# Editing a nanobody against a Novosphingobium excisionase family protein

The starting design is a 124-residue nanobody that meets its target, an excisionase family DNA-binding protein from Novosphingobium, mainly through its CDR3 loop.

Target sequence: MTYKGPDKIEPAYGDVRTTCARYGWGKTLTYELLRDQKIRAVKCGRKTLIEFASVEEYLTTLPTFGRGQAGS

Starting nanobody: QVQLVESGGGLVQAGGSLKVSCAASGRTSGIKIMAWFRQAPGKEREFVSGIDRSGTTEYADSVKGRFTISRDNTKNTVSLQMDSLKPEDTAVYYCAATDIDYNGLDDEDMYDYWGQGTQVTVSS

The predicted pose of the binder on its target:
Amino acid sequence: MTYKGPDKIEPAYGDVRTTCARYGWGKTLTYELLRDQKIRAVKCGRKTLIEFASVEEYLTTLPTFGRGQAGS
Amino acid sequence: QVQLVESGGGLVQAGGSLKVSCAASGRTSGIKIMAWFRQAPGKEREFVSGIDRSGTTEYADSVKGRFTISRDNTKNTVSLQMDSLKPEDTAVYYCAATDIDYNGLDDEDMYDYWGQGTQVTVSS
């Protein structure tokens, strides 16, 4: 989204739906990453809130697009 | 697309037993987990029990030892046998299902398919 006011305040956590929208993937992948401990979440009551920093961390482990990938 | 239909709800005396059932129809071959949730008047919906395709089960602490979930993968049905019922078990019971393979069966956000619910009323 484009407008965030004078200071850009980004949420530290988001629910599963928000995480899917933010990162462009489906909730099946989100739950697989949680199951495999690739990303982190907390329970707030019955809600699963994904720690976005852990998702960013996970993304740094992925191979870059293109050729010549040498082990990830 | 999956449709879930609950049946078997009703009125029962405290200490009694009741079995609710849920039939799945449509594109059911992908269903990994089926579960029961319930919602009492004025309360938030809560997890009751879940079962995956291999038969692994999970129960809320409040029903453990009294309720038994079972699943027939060939008929795509899930049932909840409720014994030693208490007035606190009075609620609308919802069947839920998901294609997601995950080990936390109580995560409500995981379930994409929901039935309309069946009323269970336990009188004292």

Numbering is sequential along each chain, not by an antibody scheme. All structures and effects on binding here come from computation, not experiment.

The binder's Ile100, Tyr102, Asp107 and Met110 gather around Tyr31, on a target helix. Its Asp101, Glu108, Asp109 and Asp112 form salt bridges with the target's Arg35, Arg46, Lys47 and Lys27, respectively, and framework residues Glu44 and Arg45 also reach target Arg46.

Each mutant is built on and compared with the reference, the best design so far. Its edits are kept only if it becomes the new reference.

## Mutant 1

Would Asp101 to Phe with Met110 to Trp hurt the binder's grip?

Result: Yes, predicted binding weakens greatly, and no reliable pose emerges. Phenylalanine cannot replace Asp101's salt bridge with target Arg35, and tryptophan may be too bulky beside target Tyr31. Either could be responsible.

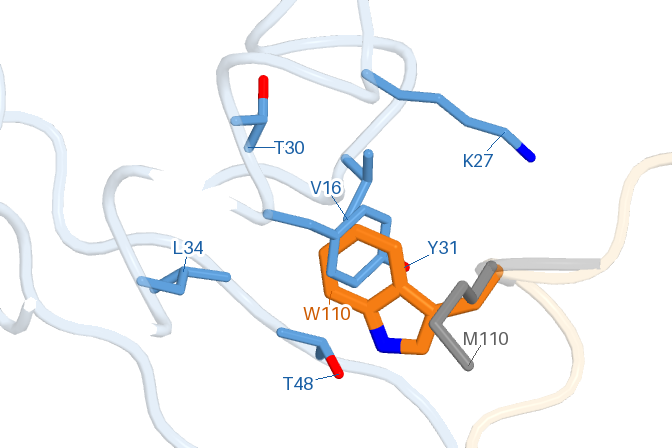
Met110 to Trp, laid onto the earlier pose near target Lys27 and Tyr31, with the old side chain gray, the new one orange and target residues blue. Only one of the repeated predictions is pictured each time, with dashes for its possible hydrogen bonds; the text follows the consensus of the predictions, so the two can differ.

## Mutant 2

What happens to binding with Asp107 to Lys and Met110 to Val?

Result: Predicted binding falls sharply, and the pose is uncertain. Asp107 hydrogen-bonds to target Tyr31 and Thr48 on a positively charged face that may repel lysine. Valine also has less reach than methionine.

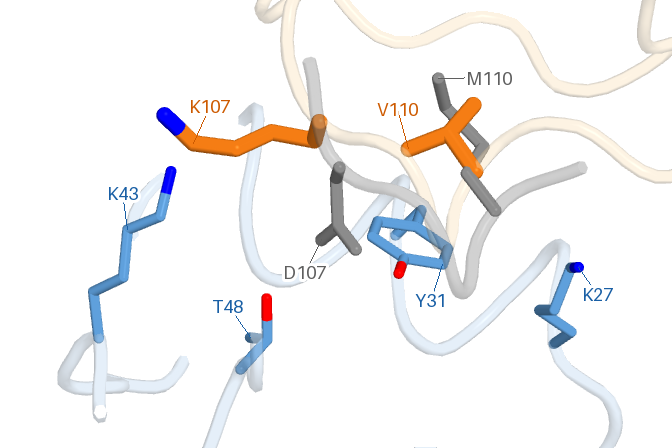
Asp107 to Lys and Met110 to Val, with target Lys27, Tyr31, Lys43 and Thr48.

## Mutant 3

Is Asp109 to Glu with Met110 to Leu worth synthesizing for tighter binding?

Result: Likely yes; predicted binding improves, and this becomes the reference. Position 109 trades its salt bridge with target Lys47 for hydrogen bonds to the backbone of target Val16 and Arg17. Glutamate's extra reach may outweigh sitting near the target's like-charged Asp15. Leu110 preserves methionine's contacts with target Lys27 and Tyr31, though neither edit is tested alone.

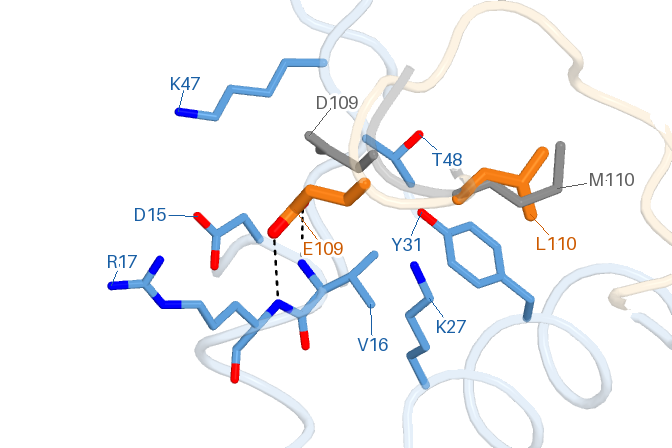
Asp109 to Glu and Met110 to Leu, with target Asp15, Val16, Arg17, Tyr31 and Lys47.

## Mutant 4

Does Ile100 to Leu with Leu110 to Met retain less affinity than the reference?

Result: Yes, far less is predicted, with no dependable pose. Ile100 nestles against target Lys27, Thr28 and Tyr31. Since the starting design accommodates Met110, leucine's different branching at 100 is the likelier problem.

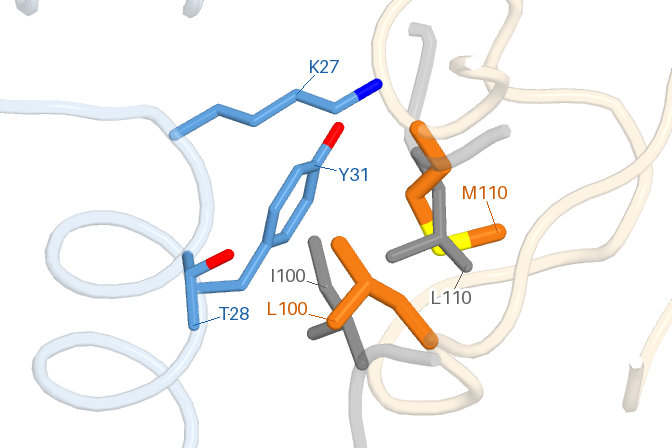
Ile100 to Leu and Leu110 to Met, with target Lys27, Thr28 and Tyr31.

## Mutant 5

Would Asp101 to Pro with Leu110 to Asp loosen the binder's hold?

Result: Yes, severely in the prediction, which cannot place the binder reliably. Proline removes the charge facing target Arg35 and constrains the backbone, while aspartate puts a charge where leucine covers target Tyr31. Both plausibly cost binding.

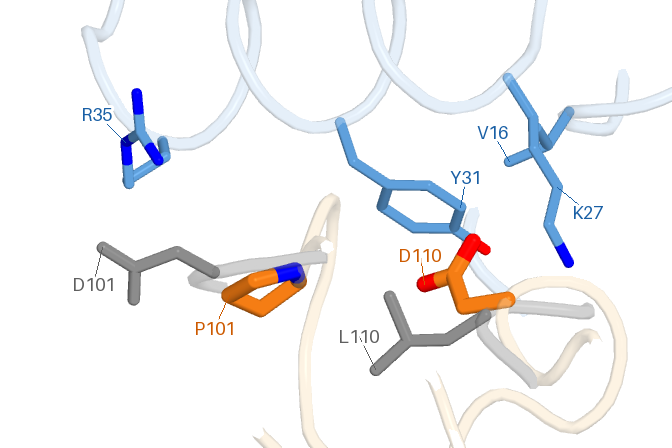
Leu110 to Asp and Asp101 to Pro, laid onto the earlier pose near target Tyr31 and Arg35.

## Mutant 6

How does binding respond to Asp101 to Gly and Leu110 to Phe?

Result: Computed binding drops steeply, leaving the pose unresolved. Glycine gives up the salt bridge to target Arg35, and phenylalanine may crowd target Tyr31. Every Asp101 replacement so far accompanies an edit at 110, so their effects cannot be separated.

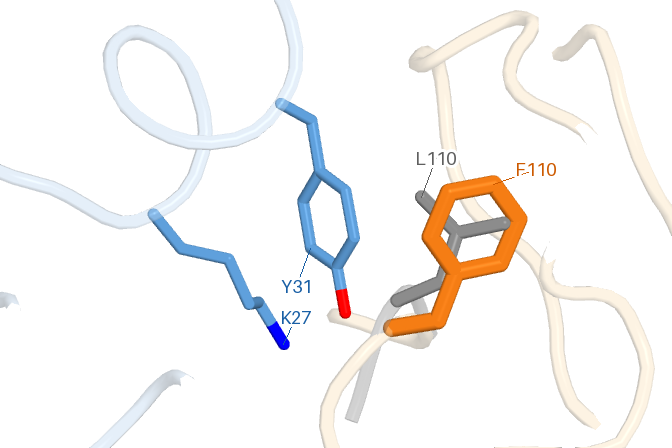
Leu110 to Phe, with target Lys27 and Tyr31.

## Mutant 7

If tighter binding is the goal, is Asp106 to Glu with Glu109 to Val worth making?

Result: No, it is predicted to bind worse. Glu106 keeps aspartate's salt bridge with target Lys43. Val109 rests against target Val16 but loses the hydrogen bonds to the Val16 and Arg17 backbone, the likelier cost.

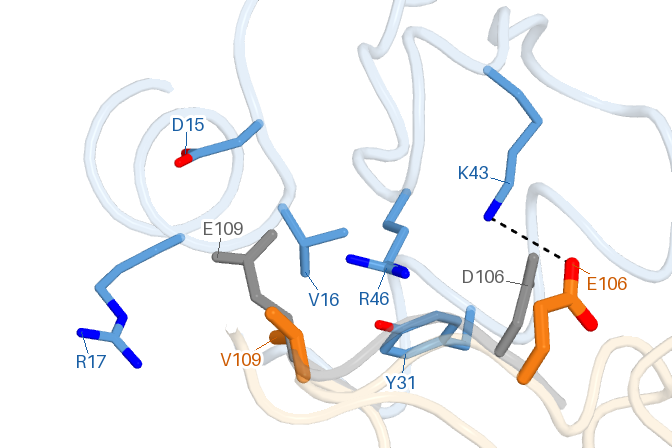
Glu109 to Val and Asp106 to Glu, with target Val16, Arg17 and Lys43.

## Mutant 8

Does affinity fall below the reference with Tyr59 to Arg and Tyr102 to Lys?

Result: Yes, predicted affinity is far lower, and no convincing pose appears. Tyr59, in CDR2, has no lasting target contact, whereas Tyr102 lies against target Tyr31, Leu34 and Arg35. Swapping that ring for a positive charge near Arg35 probably matters more.

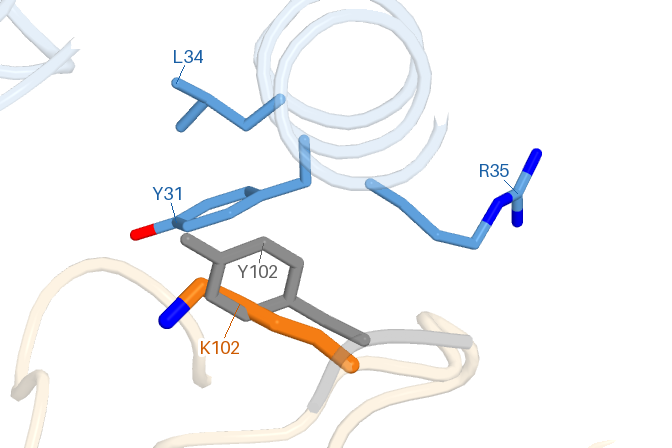
Tyr102 to Lys, with target Tyr31, Leu34 and Arg35.

## Mutant 9

Would Leu110 to Asp with Tyr111 to Leu weaken the grip?

Result: Yes, predicted binding is much weaker, without a trustworthy pose. Tyr111 only grazes target Lys27, so suspicion falls on placing a charge against target Tyr31, as in mutant 5.

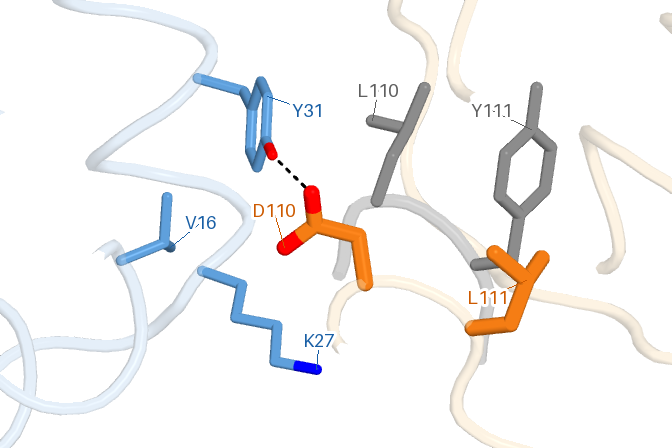
Leu110 to Asp and Tyr111 to Leu, with target Val16, Lys27 and Tyr31.

## Mutant 10

Suppose we introduce Asp107 to Ile and Leu110 to Thr. What happens to binding?

Result: Modelled binding decreases greatly, and the binder's placement is unclear. Isoleucine's side chain cannot hydrogen-bond to target Tyr31 or Thr48, and threonine offers Tyr31 less nonpolar surface than leucine. Either loss could matter.

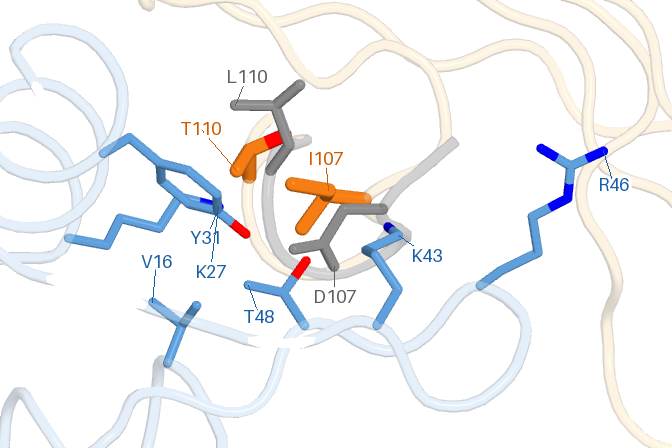
Asp107 to Ile and Leu110 to Thr, laid onto the earlier pose near target Tyr31 and Thr48.

## Mutant 11

Is Asp106 to Gln with Asp107 to Ala worth synthesizing?

Result: No, it is expected to bind far worse. Gln106 loses the salt bridge with target Lys43, and Ala107 only brushes target Tyr31 and Thr48 where aspartate makes hydrogen bonds. The binder's Glu109 also loses its bond to the target's Arg17 backbone, suggesting that these aspartates help seat the loop.

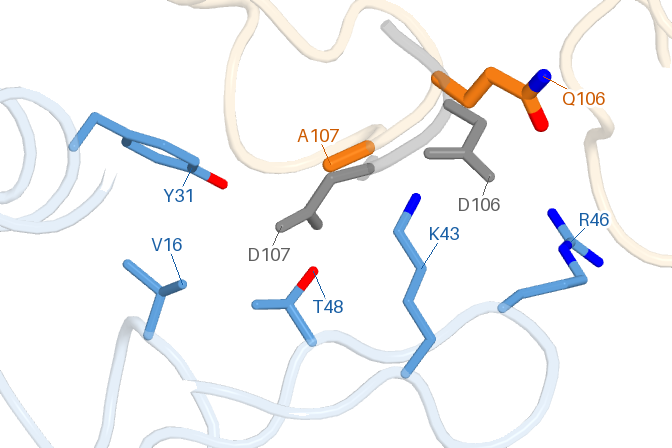
Asp107 to Ala and Asp106 to Gln, with target Tyr31, Lys43 and Thr48.

## Mutant 12

Does Glu108 to Ser with Tyr111 to Trp retain less affinity?

Result: No, it is predicted to hold more, and becomes the reference. Glu108, salt-bridged at the start, has no stable contact in the outgoing reference. Ser108 settles against target Arg46 and bonds with it backbone to backbone, perhaps because it is small. The salt bridge to target Lys43 passes from binder Asp106 to Asp107, while Asp106 bonds to Lys43 through its backbone. Trp111, like tyrosine, only skims target Lys27, so its share is unclear.

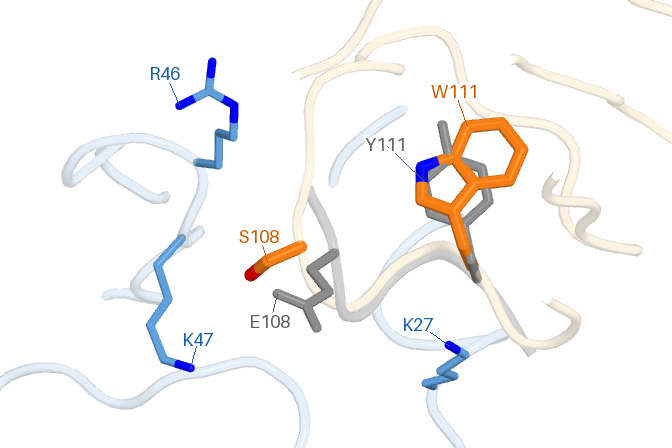
Glu108 to Ser and Tyr111 to Trp, with target Lys27, Arg46 and Lys47.

## Mutant 13

Would Tyr102 to Thr with Asp106 to Glu hurt the binder's hold?

Result: Yes, predicted binding weakens greatly. Thr102 touches target Tyr31 and hydrogen-bonds to its backbone, but no longer reaches Leu34 or Arg35. Glu106 scarcely meets target Lys43 and loses the salt bridge that Asp106 now makes with target Arg46. The binder's Asp107 and Ser108 also let go of Lys43 and Arg46, respectively, suggesting a wider loosening.

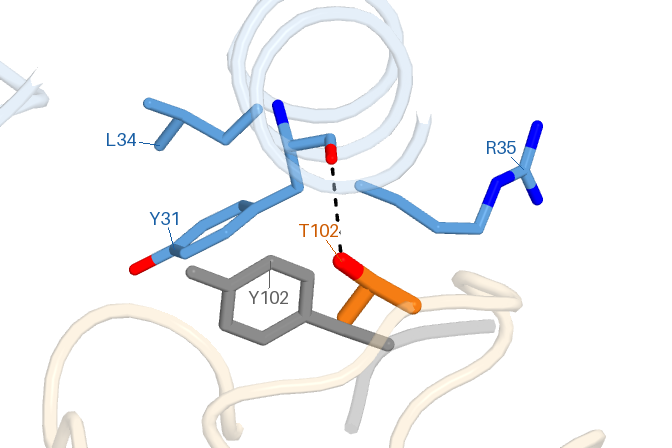
Tyr102 to Thr, with target Tyr31, Leu34 and Arg35.

## Mutant 14

What do Tyr102 to Arg and Asp107 to Asn do to binding?

Result: Predicted binding decreases sharply, with no credible pose. Arginine replaces the ring with a positive charge near target Arg35, while asparagine keeps aspartate's shape but cannot salt-bridge to target Lys43. Both may contribute.

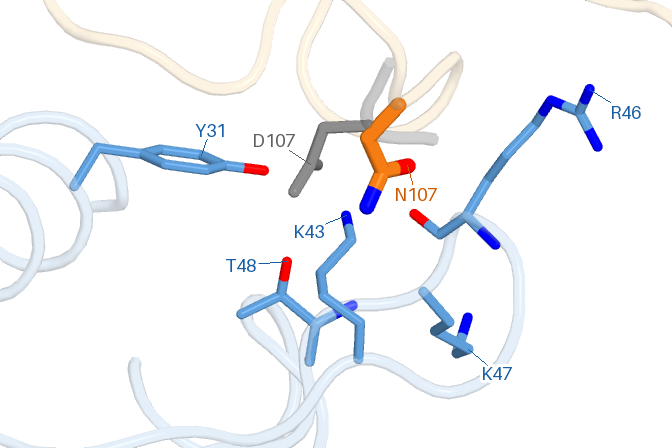
Asp107 to Asn, laid onto the earlier pose near target Tyr31, Lys43 and Thr48.

## Mutant 15

Is Arg53 to Ser with Gly104 to Tyr worth making for tighter binding?

Result: Likely yes; computed binding improves, making this the reference. Tyr104 leans against target Lys43, where glycine makes no regular contact, plausibly covering the lysine's hydrocarbon stem. Position 53, in CDR2, engages the target with neither residue, although removing a positive charge could help indirectly.

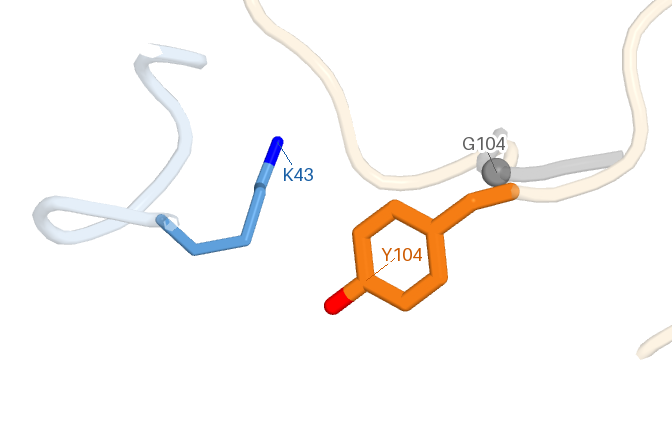
Gly104 to Tyr, with target Lys43.

## Mutant 16

Does Glu109 to Asp with Leu110 to Ile hold less affinity than the reference?

Result: Yes, much less in the prediction. Asp109 regains the salt bridge with target Lys47 but gives up the backbone of target Val16 and Arg17, while Ile110 keeps leucine's contacts. Elsewhere, binder Asp101 loses its salt bridge to target Arg35, and Asp106 its backbone bond to target Lys43. New contacts from binder Phe47 to target Arg46 and Trp111 to target Lys27 apparently do not compensate.

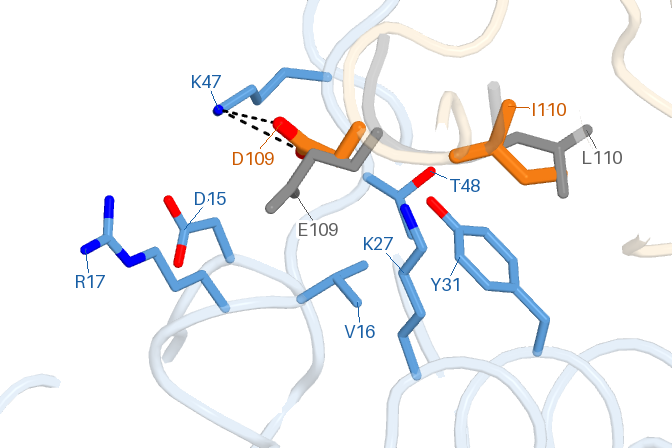
Glu109 to Asp and Leu110 to Ile, with target Val16, Arg17, Tyr31 and Lys47.

## Mutant 17

Would Ser108 to Tyr with Glu109 to Ala hurt the grip?

Result: Yes, modelled binding weakens greatly. Tyr108 keeps the backbone pairing with target Arg46 but loses serine's side-chain hydrogen bond to it. Ala109 touches target Val16 yet cannot bond to the Val16 and Arg17 backbone. It escapes the like charge of target Asp15, but any relief seems outweighed.

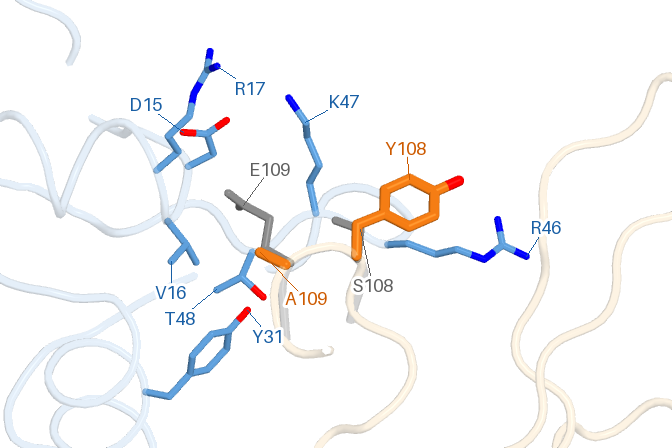
Glu109 to Ala and Ser108 to Tyr, with target Asp15, Val16, Arg17 and Arg46.

## What this target wants

The best design is mutant 15, which carries Arg53 to Ser, Gly104 to Tyr, Glu108 to Ser, Asp109 to Glu, Met110 to Leu and Tyr111 to Trp. It is predicted to bind far better than the start, with moderate confidence in its interface.

Final nanobody: QVQLVESGGGLVQAGGSLKVSCAASGRTSGIKIMAWFRQAPGKEREFVSGIDSSGTTEYADSVKGRFTISRDNTKNTVSLQMDSLKPEDTAVYYCAATDIDYNYLDDSELWDYWGQGTQVTVSS

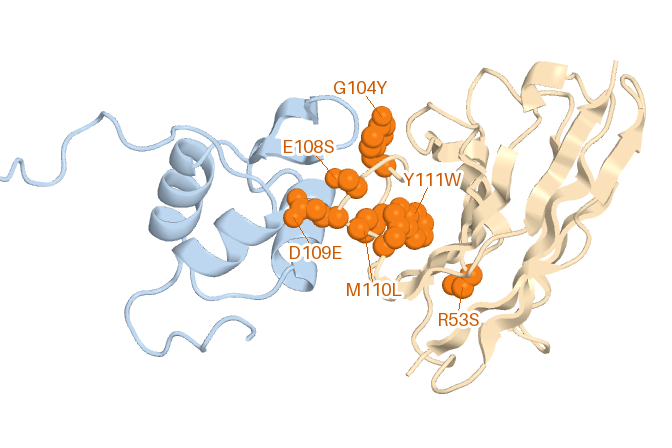
The final complex, with the target pale blue, the binder pale orange and side chains that differ from the start as orange spheres.

Because all edits come in pairs, individual preferences remain inferences. The predictions favor a CDR3 that surrounds target Tyr31 with nonpolar and aromatic side chains: isoleucine at 100, tyrosine at 102 and leucine at 110. Around these, they favor aspartates at 101, 106, 107 and 112, facing the target's Arg35, Arg46, Lys43 and Lys27, respectively. Glutamate at 109 reaches the target's Val16 and Arg17 backbone, a small serine at 108 fits against Arg46, and tyrosine at 104 covers Lys43.

They argue against positive charges at 102 or 107, neutralizing the interface aspartates, shortening 109, and putting charged, aromatic or beta-branched residues at 110.